The target is the zinc ABC transporter periplasmic-binding protein ZnuA, from Pseudomonadota.

Target sequence: MLFHRIGLALVFGLAGHLAMAQPVLHAVGLENQYADVLAQIGGPYVKVSAIQSDPNTDPHEFEATPRIAAQFRKADLVVENGLGYDSWAAQLLKGGHAKLLSAQALLKLPDSTPNPHLWYRTDTMPAVAAAAAAFFEAKDPAHKAQYQANLKAFDAALAPWKAEIAKVKEDYAGAPVAVTEPVADDLLQEAGLKIMTPFSYELSVMNDTDPAPQDVAAEEALLRDNKVKLFAYNEQVTDPQTEALLALARQHQVQIVPVYELMPSSAKHYQDWMLQATTALNRALAAK

Starting minibinder sequence: VNPIPPPNTQAGRIRMARLRKKLRFLQRHLAFLQRELAAFQAEQRRQRRTGLASKAARDETQFLIDQANFFIAQTKAKIAAVQRMM

This is the structural model for those sequences.
């Protein structure tokens, strides 16, 4: 039995060995959605890992470790979000050889940009994918055509998501929504929805600070009085303040849509996640 | 800076629950970092005793020790900051 499997594996292994290159580069995405895009562009020629990859962990409870610093020293490319979201990484890259690509820098966003959750924008991952492809081509020119083909395929794979955004906007522009923090605000706004939650409340939750009593009262009234078509809840945060709002939304039968800071295991790829997120908005709005 | 809610209100109880959760996480992280430091220092002593480790391996072990001390100091500062808010 082992010899038959070894014989078959040797046939596939020889053909696979001739067809599959060994990875020549190591790339790290600080969040698993960035790592997923890096893997789609790099194909078999780039070994990709993620630092924050467990969708069941609270991203607000992340702390860097000595082993993450050692991992960065071995990387050729590190992709960060920027805007203070993963600022712990830049100090750990000093003295190493890895190139740092920042989604903030690629989008030319000023440090004053208030919403750091850039993966919910339609322009973030195309910019990251293009920059990653250019880096891989420069470091591994033998596979330039494959990197370019992978980039083209990735960009094309975003089309269903953009179409769903346009459909939500066409059907529900101006529909009022509540949120707990800015996580999906860029998607909600691109889809034409009106975020009723005070932005100062969103910032207080995001920054783990005490919200103003006036903002708490306004947010609770949106849910209690059914002033919104849906409530977008950060599924990956176990914060007592947002858990109280989730309970209030359930009590008043407000449609609840989960949002995420890390790509959930239900999504195969970033583009699938974004389509799922946008389809969930459509479904919740249709139910009202 | 927003006013601190009174501790006998729902908002005050939510705030204290949030701060206690954060403190417990940081304290667990400090304990983890201290165990990691001890393990790195033990590896460094083993390398010195045996003389078999390459320069690259010795340098990586020293790098890990330096990073552990850095994160321990940073985590202690975060713990103190949370305790001052409580």
């Amino acid at each position: 039995m082992l010899f038959h499997r070894i014989g078959l594996a040797l046939v596939f292994g020889l053909a696979g060995h001739l067809a599959m290159a060994q990875p020549v580069l190591h790339a790290v995405g600080l969040e698993n959605q960035y790592a997923d895009v890096l893997a789609q562009i790099g194909g078999p020629y780039v070994k990709v890992s993620a630092i924050q990859s467990d969708p069941n962990t609270d991203p607000h409870e992340f702390e860097a470790t000595p082993r993450i610093a050692a991992q960065f020293r071995k990387a050729d490319l590190v992709v960060e979000n920027g805007l203070g979201y993963d600022s712990w990484a830049a100090q750990l890259l000093k003295g190493g050889h890895a190139k740092l690509l920042s989604a903030q820098a690629l989008l030319k966003l000023p440090d004053s940009t208030p919403n750091p959750h850039l993966w919910y924008r339609t322009d973030t991952m195309p910019a990251v994918a293009a920059a990653a492809a250019a880096f891989f081509e420069a470091k591994d020119p033998a596979h330039k055509a494959q990197y370019q083909a992978n980039l083209k395929a990735f960009d094309a794979a975003l089309a269903p998501w953009k179409a769903e955004i346009a459909k939500v906007k066409e059907d529900y522009a101006g529909a009022p929504v509540a949120v707990t923090e800015p996580v999906a605000d860029d998607l909600l706004q691109e889809a034409g929805l009106k975020i009723m939650t005070p932005f100062s409340y969103e910032l207080s939750v995001m920054n783990d600070t005490d919200p103003a009593p006036q903002d708490v009262a306004a947010e609770e009234a949106l849910l209690r009085d059914n002033k919104v078509k849906l409530f977008a809840y950060n599924e990956q945060v176990t914060d007592p303040q947002t858990e109280a709002l989730l309970a209030l939304a359930r009590q008043h039968q407000v449609q609840i849509v989960p949002v995420y800071e890390l790509m959930p295991s239900s999504a195969k790829h970033y583009q699938d996640w974004m389509l799922q997120a946008t389809t969930a908005l459509n479904r919740a709005l249709a139910a009202k | 800076v927003n006013p601190i809610p009174p501790p006998n209100t729902q908002a005050g109880r939510i705030r204290m629950a949030r701060l206690r959760k954060k403190l417990r996480f940081l304290q667990r992280h400090l304990a983890f970092l201290q165990r990691e430091l001890a393990a790195f220092q033990a590896e460094q002593r083993r390398q010195r005793r045996t003389g078999l480790a390459s320069k690259a391996a010795r340098d990586e072990t020293q790098f890990l020790i330096d990073q552990a001390n850095f994160f321990i100091a940073q985590t202690k500062a975060k713990i103190a900051a949370v305790q001052r808010m409580m």

Every structure and every change in binding described here is a computed prediction, not a measurement.

Round 1. What does Ile14Phe, in the binder's first helix, do to the starting design?

Result: Predicted affinity increases, and this becomes the best design so far. Both side chains lie against the target's Pro240 and Gln241. Elsewhere, binder Pro5, Phe25 and His29 gain contacts, while Ala17 leaves target Pro240 and binder Arg18 and Lys22 lose salt bridges to target Asp208. The gain may reflect this wider adjustment more than the ring itself.

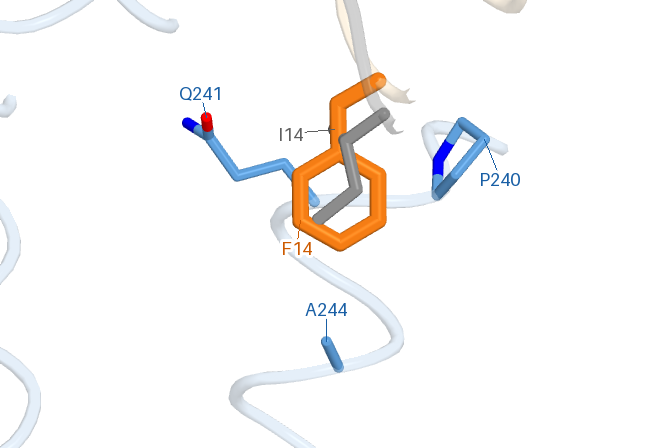
Ile14Phe, with the old side chain in gray, the new one in orange, and target Pro240, Gln241 and Ala244 in blue. Each close-up shows one of several predicted models, with close polar atoms joined by dashes; the discussion ignores those that don't recur across predictions.

Round 2. With Phe14 in place, how does Asn2Met fare in the binder's N-terminal loop?

Result: Predicted affinity is about the same, so Asn2 stays. Asparagine hydrogen-bonds to the backbone of target Asp210 and rests along Asp210, Pro211 and Ala212. Methionine, whose side chain cannot donate that bond, keeps only Ala212, suggesting that the lost contacts contribute little.

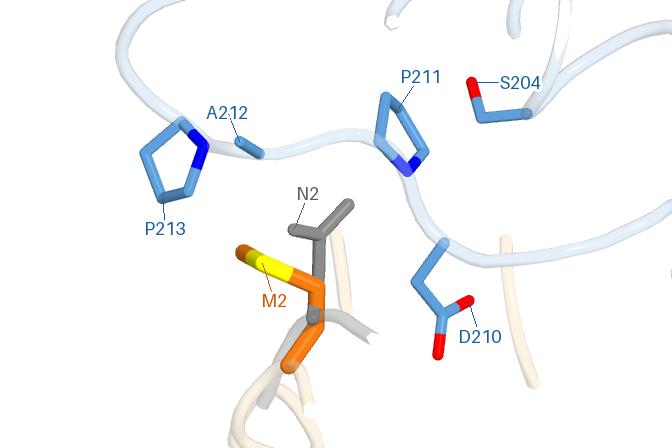
Asn2Met beside target Ser204 and Asp210 through Pro213.

Round 3. What follows from Phe40Lys, far along the first helix?

Result: The variant underperforms in silico and is dropped. Phenylalanine sits against target Pro66, whereas lysine finds no lasting partner, and binder Phe25 also loses touch with target Phe62. Proline offers a nonpolar surface, which probably suits an aromatic ring better than a flexible, charged chain.

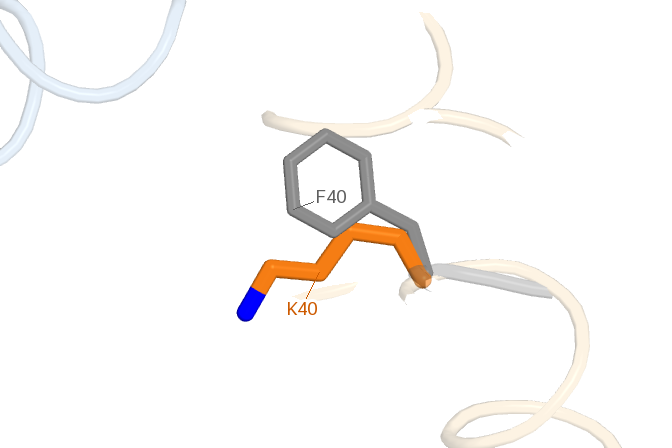
Phe40Lys, with the old binder laid onto the new pose and no target residue near enough to draw.

Round 4. Which way does His29Arg, in the middle of the first helix, move the prediction?

Result: Predicted affinity is lower, and His29 remains. Histidine touches target Glu63 and hydrogen-bonds to the backbone of Ala64. Arginine keeps these interactions and adds a salt bridge and a backbone hydrogen bond with Glu63. However, binder Lys21 loses its salt bridge to target Asp58 and a hydrogen bond to Thr238, while binder Arg18 trades its backbone bond with target Asp208 for a salt bridge. The longer side chain may gain locally at the expense of the rest of the helix.

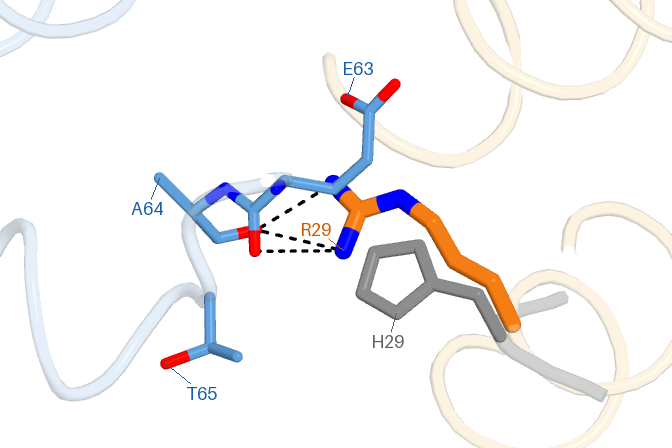
His29Arg with target Glu63, Ala64 and Thr65.

Round 5. What happens when Phe14Glu puts a negative charge at binder position 14?

Result: Predicted affinity hardly moves, and Phe14 is retained. Glutamate gives up target Pro240 and only grazes Gln241. Binder Arg18 also loses its hold on target Asp208, and binder Glu60 its salt bridge to target Arg73. The contacts do not explain why this costs so little, and the outcome cautions against crediting round 1 to aromatic packing alone.

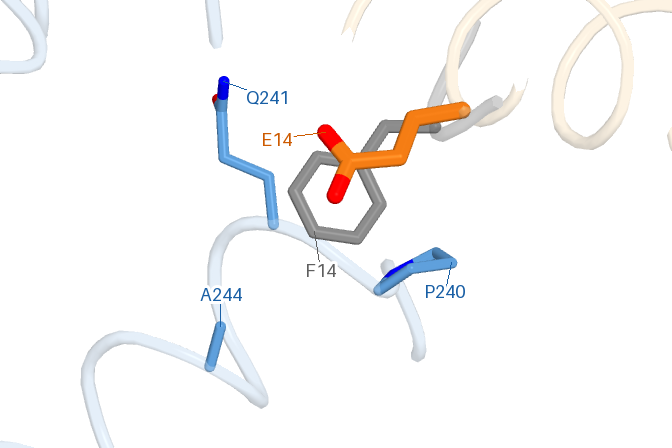
Phe14Glu near target Pro240, Gln241 and Ala244.

Round 6. How does the design respond to Phe63Gln in its second helix?

Result: Predicted affinity decreases, so the mutation is discarded. The ring covers target Ala69, Ala70 and Arg73, but glutamine merely brushes Arg73. Among other shifts, binder Gln67 slips off target Ala69. Alanine methyl groups and an arginine's hydrocarbon stem form a nonpolar patch, which a polar amide probably covers poorly.

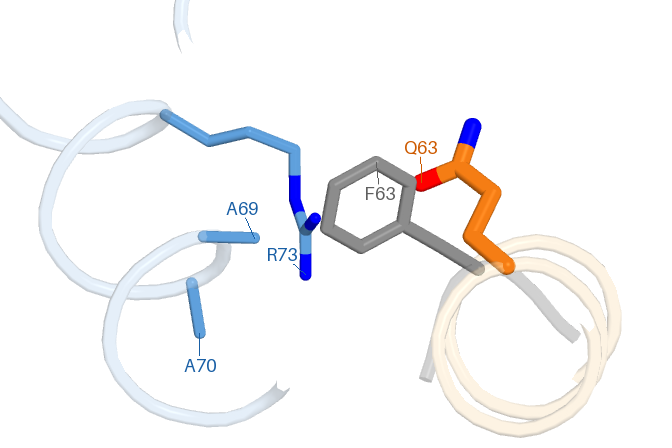
Phe63Gln facing target Ala69, Ala70 and Arg73.

Round 7. What should we expect from Ala73Pro, also in the second helix?

Result: It outperforms the best design so far in silico and is carried forward with Phe14. Neither alanine nor proline makes a consistent contact with the target, and no other contact changes, so the interface offers no explanation. Proline lacks a backbone amide hydrogen and usually bends or destabilizes a helix, which makes this a poor case to generalize from.

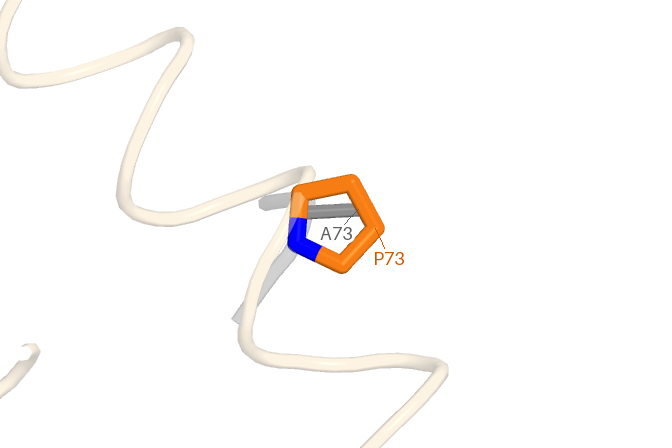
Ala73Pro, with no target residue close enough to be shown.

Round 8. Roughly one turn back along that helix, what does Phe70Leu do?

Result: Predicted affinity is higher, and Leu70 joins the best design so far. Phenylalanine leans on target Gln91. Leucine scarcely reaches it, but binder Gln74 now forms a hydrogen bond with that residue. The smaller side chain plausibly leaves room for a polar partner to meet the target's amide.

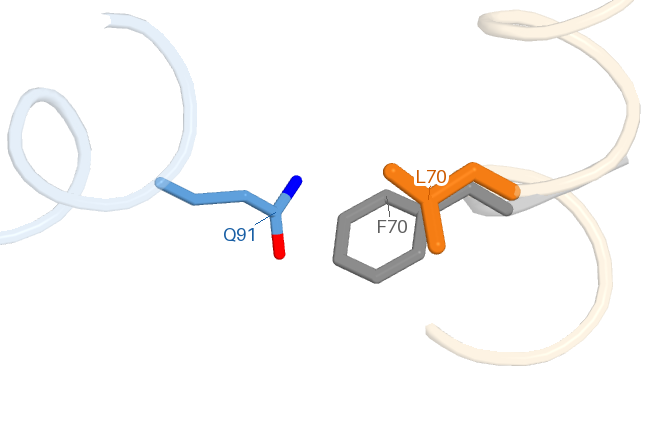
Phe70Leu next to target Gln91.

Round 9. On this new background, how does Phe63Ala compare?

Result: Predicted affinity decreases, and Phe63 stays. Alanine loses the ring's contacts with target Ala69 and Ala70 and keeps just a faint touch on Arg73. Since polar glutamine and small, nonpolar alanine both fall short, the position seems to need a broad nonpolar surface.

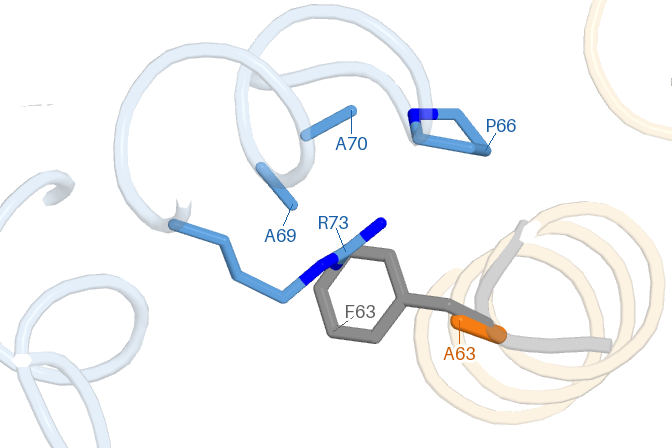
Phe63Ala with target Pro66, Ala69, Ala70 and Arg73.

Round 10. Back in the binder's loop, what is the effect of Asn2Asp?

Result: The two designs perform about equally in silico, and the mutation is not kept. Aspartate loses both the hydrogen bond to the backbone of target Asp210 and the contact with Ala212. As with methionine, removing the side-chain donor has no clear cost, so this loop is unlikely to be anchored by that bond.

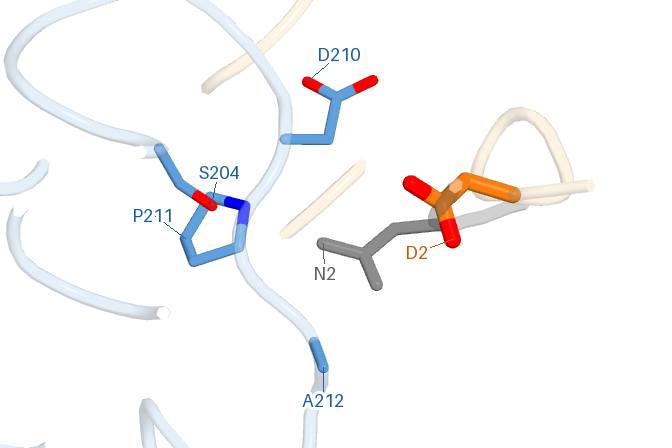
Asn2Asp near target Ser204, Asp210, Pro211 and Ala212.

Round 11. And what about its neighbor, with Pro3Thr?

Result: Predicted affinity is essentially unchanged, so Pro3 remains. Neither residue holds a contact with the target. Binder Asn2 loses its bond to the backbone of target Asp210, perhaps because threonine loosens the loop, and again that bond appears dispensable.

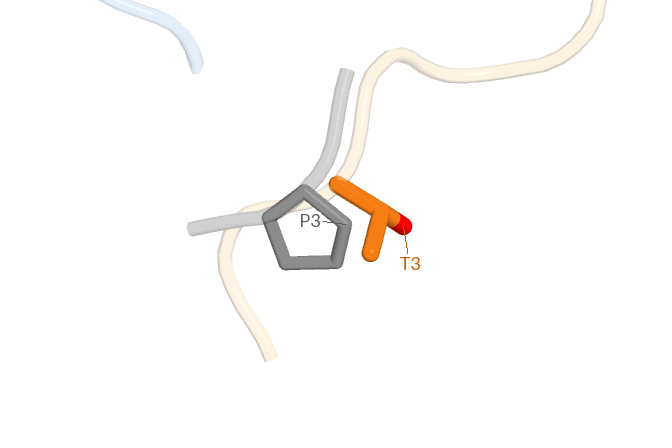
Pro3Thr, with no target residue within drawing range.

Round 12. Where does Asp59Val, early in the second helix, leave the design?

Result: Predicted affinity stays about level, and Asp59 is retained. Either side chain only skims target Arg73, so there is no firm salt bridge to lose. Binder Asn2 gains a contact with target Pro211, and binder Lys21 a salt bridge to target Glu61, without evident benefit.

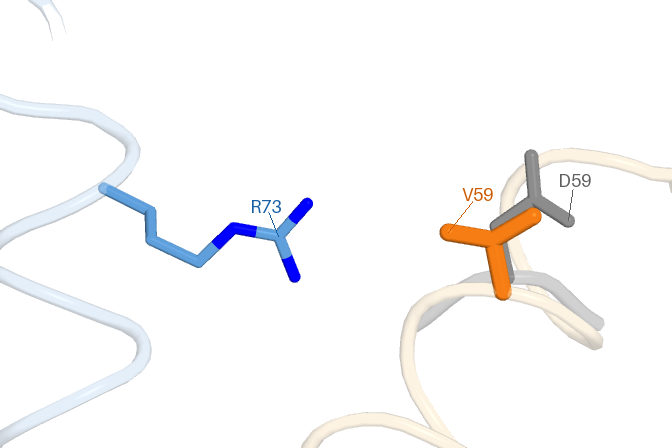
Asp59Val beside target Arg73.

Round 13. What comes of Glu36His in the first helix?

Result: This variant underperforms in silico and is set aside. Glutamate forms a salt bridge with target Arg67, while histidine, usually uncharged, settles on no target residue. Binder Phe40 loses its contact with Arg67 too. The acid probably both complements the arginine's charge and holds it where the ring can meet it.

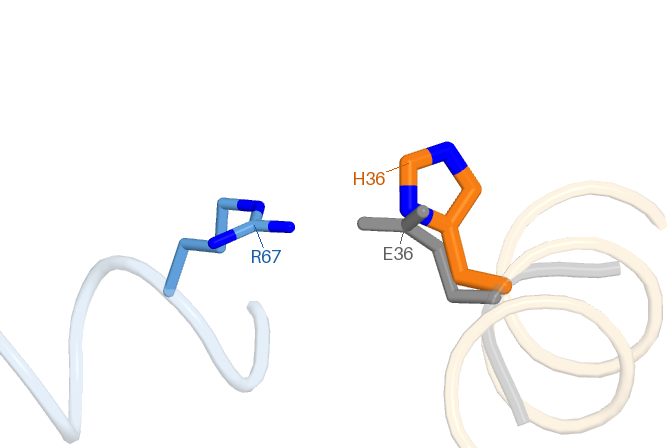
Glu36His with target Arg67.

Round 14. How does Lys21Arg, exchanging one positive residue for another in the first helix, turn out?

Result: Predicted affinity is comparable, and Lys21 stays. Lysine forms a salt bridge with target Asp58, lies against Glu61, and hydrogen-bonds to both the side chain and backbone of Thr238. Arginine retains only the backbone bond. That bond and a positive charge near the acids may suffice, which also means the Lys21 losses in round 4 may not explain that outcome alone.

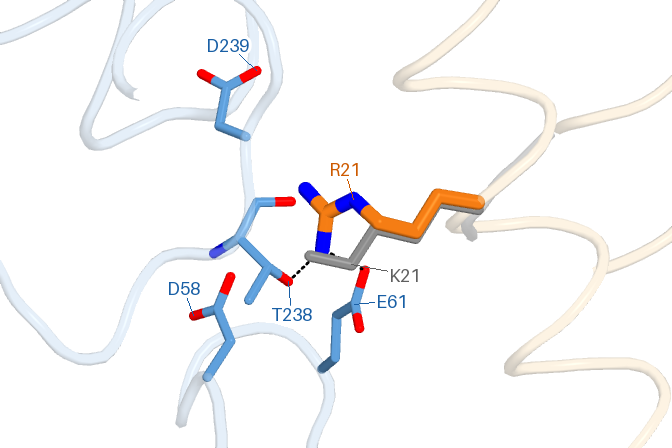
Lys21Arg among target Asp58, Glu61, Thr238 and Asp239.

The best design overall carries Ile14Phe, Phe70Leu and Ala73Pro. Its predicted affinity is far higher than that of the starting design, and its interface is modelled with confidence.

Final sequence: VNPIPPPNTQAGRFRMARLRKKLRFLQRHLAFLQRELAAFQAEQRRQRRTGLASKAARDETQFLIDQANLFIPQTKAKIAAVQRMM

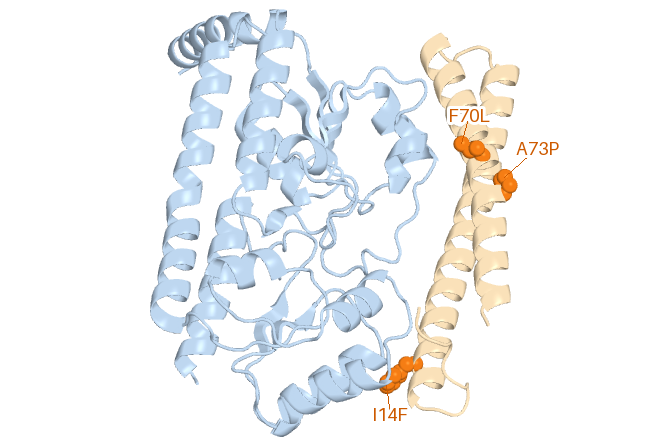
The whole final complex, with the target in pale blue, the binder in pale orange, and side chains that differ from the start as orange spheres.

So what does ZnuA want from a binder? The predictions favor large nonpolar side chains over the target's stretch from Ala64 to Arg73. Binder Phe40 on target Pro66, and binder Phe63 on target Ala69, Ala70 and Arg73, have the clearest support. Binder Phe32, Leu33, Leu64 and Phe71 share this surface, though no mutation tests them. Alongside it, the predictions favor an acid at binder position 36 for target Arg67, histidine over arginine at 29, and leucine over phenylalanine at 70, with binder Gln74 reaching target Gln91.

In the model, binder Arg15, Arg18, Lys21 and Lys78 meet the target's acidic loops, and position 21 accepts either lysine or arginine. Phenylalanine is preferred to isoleucine at 14, although glutamate does about as well, and Pro73 is favored for reasons the contacts do not reveal. Binder positions 2, 3 and 59 tolerate the mutations tried. The predictions argue against a charged side chain at 40, a small or polar one at 63, removing the acid at 36, and judging a mutation by its new contacts alone.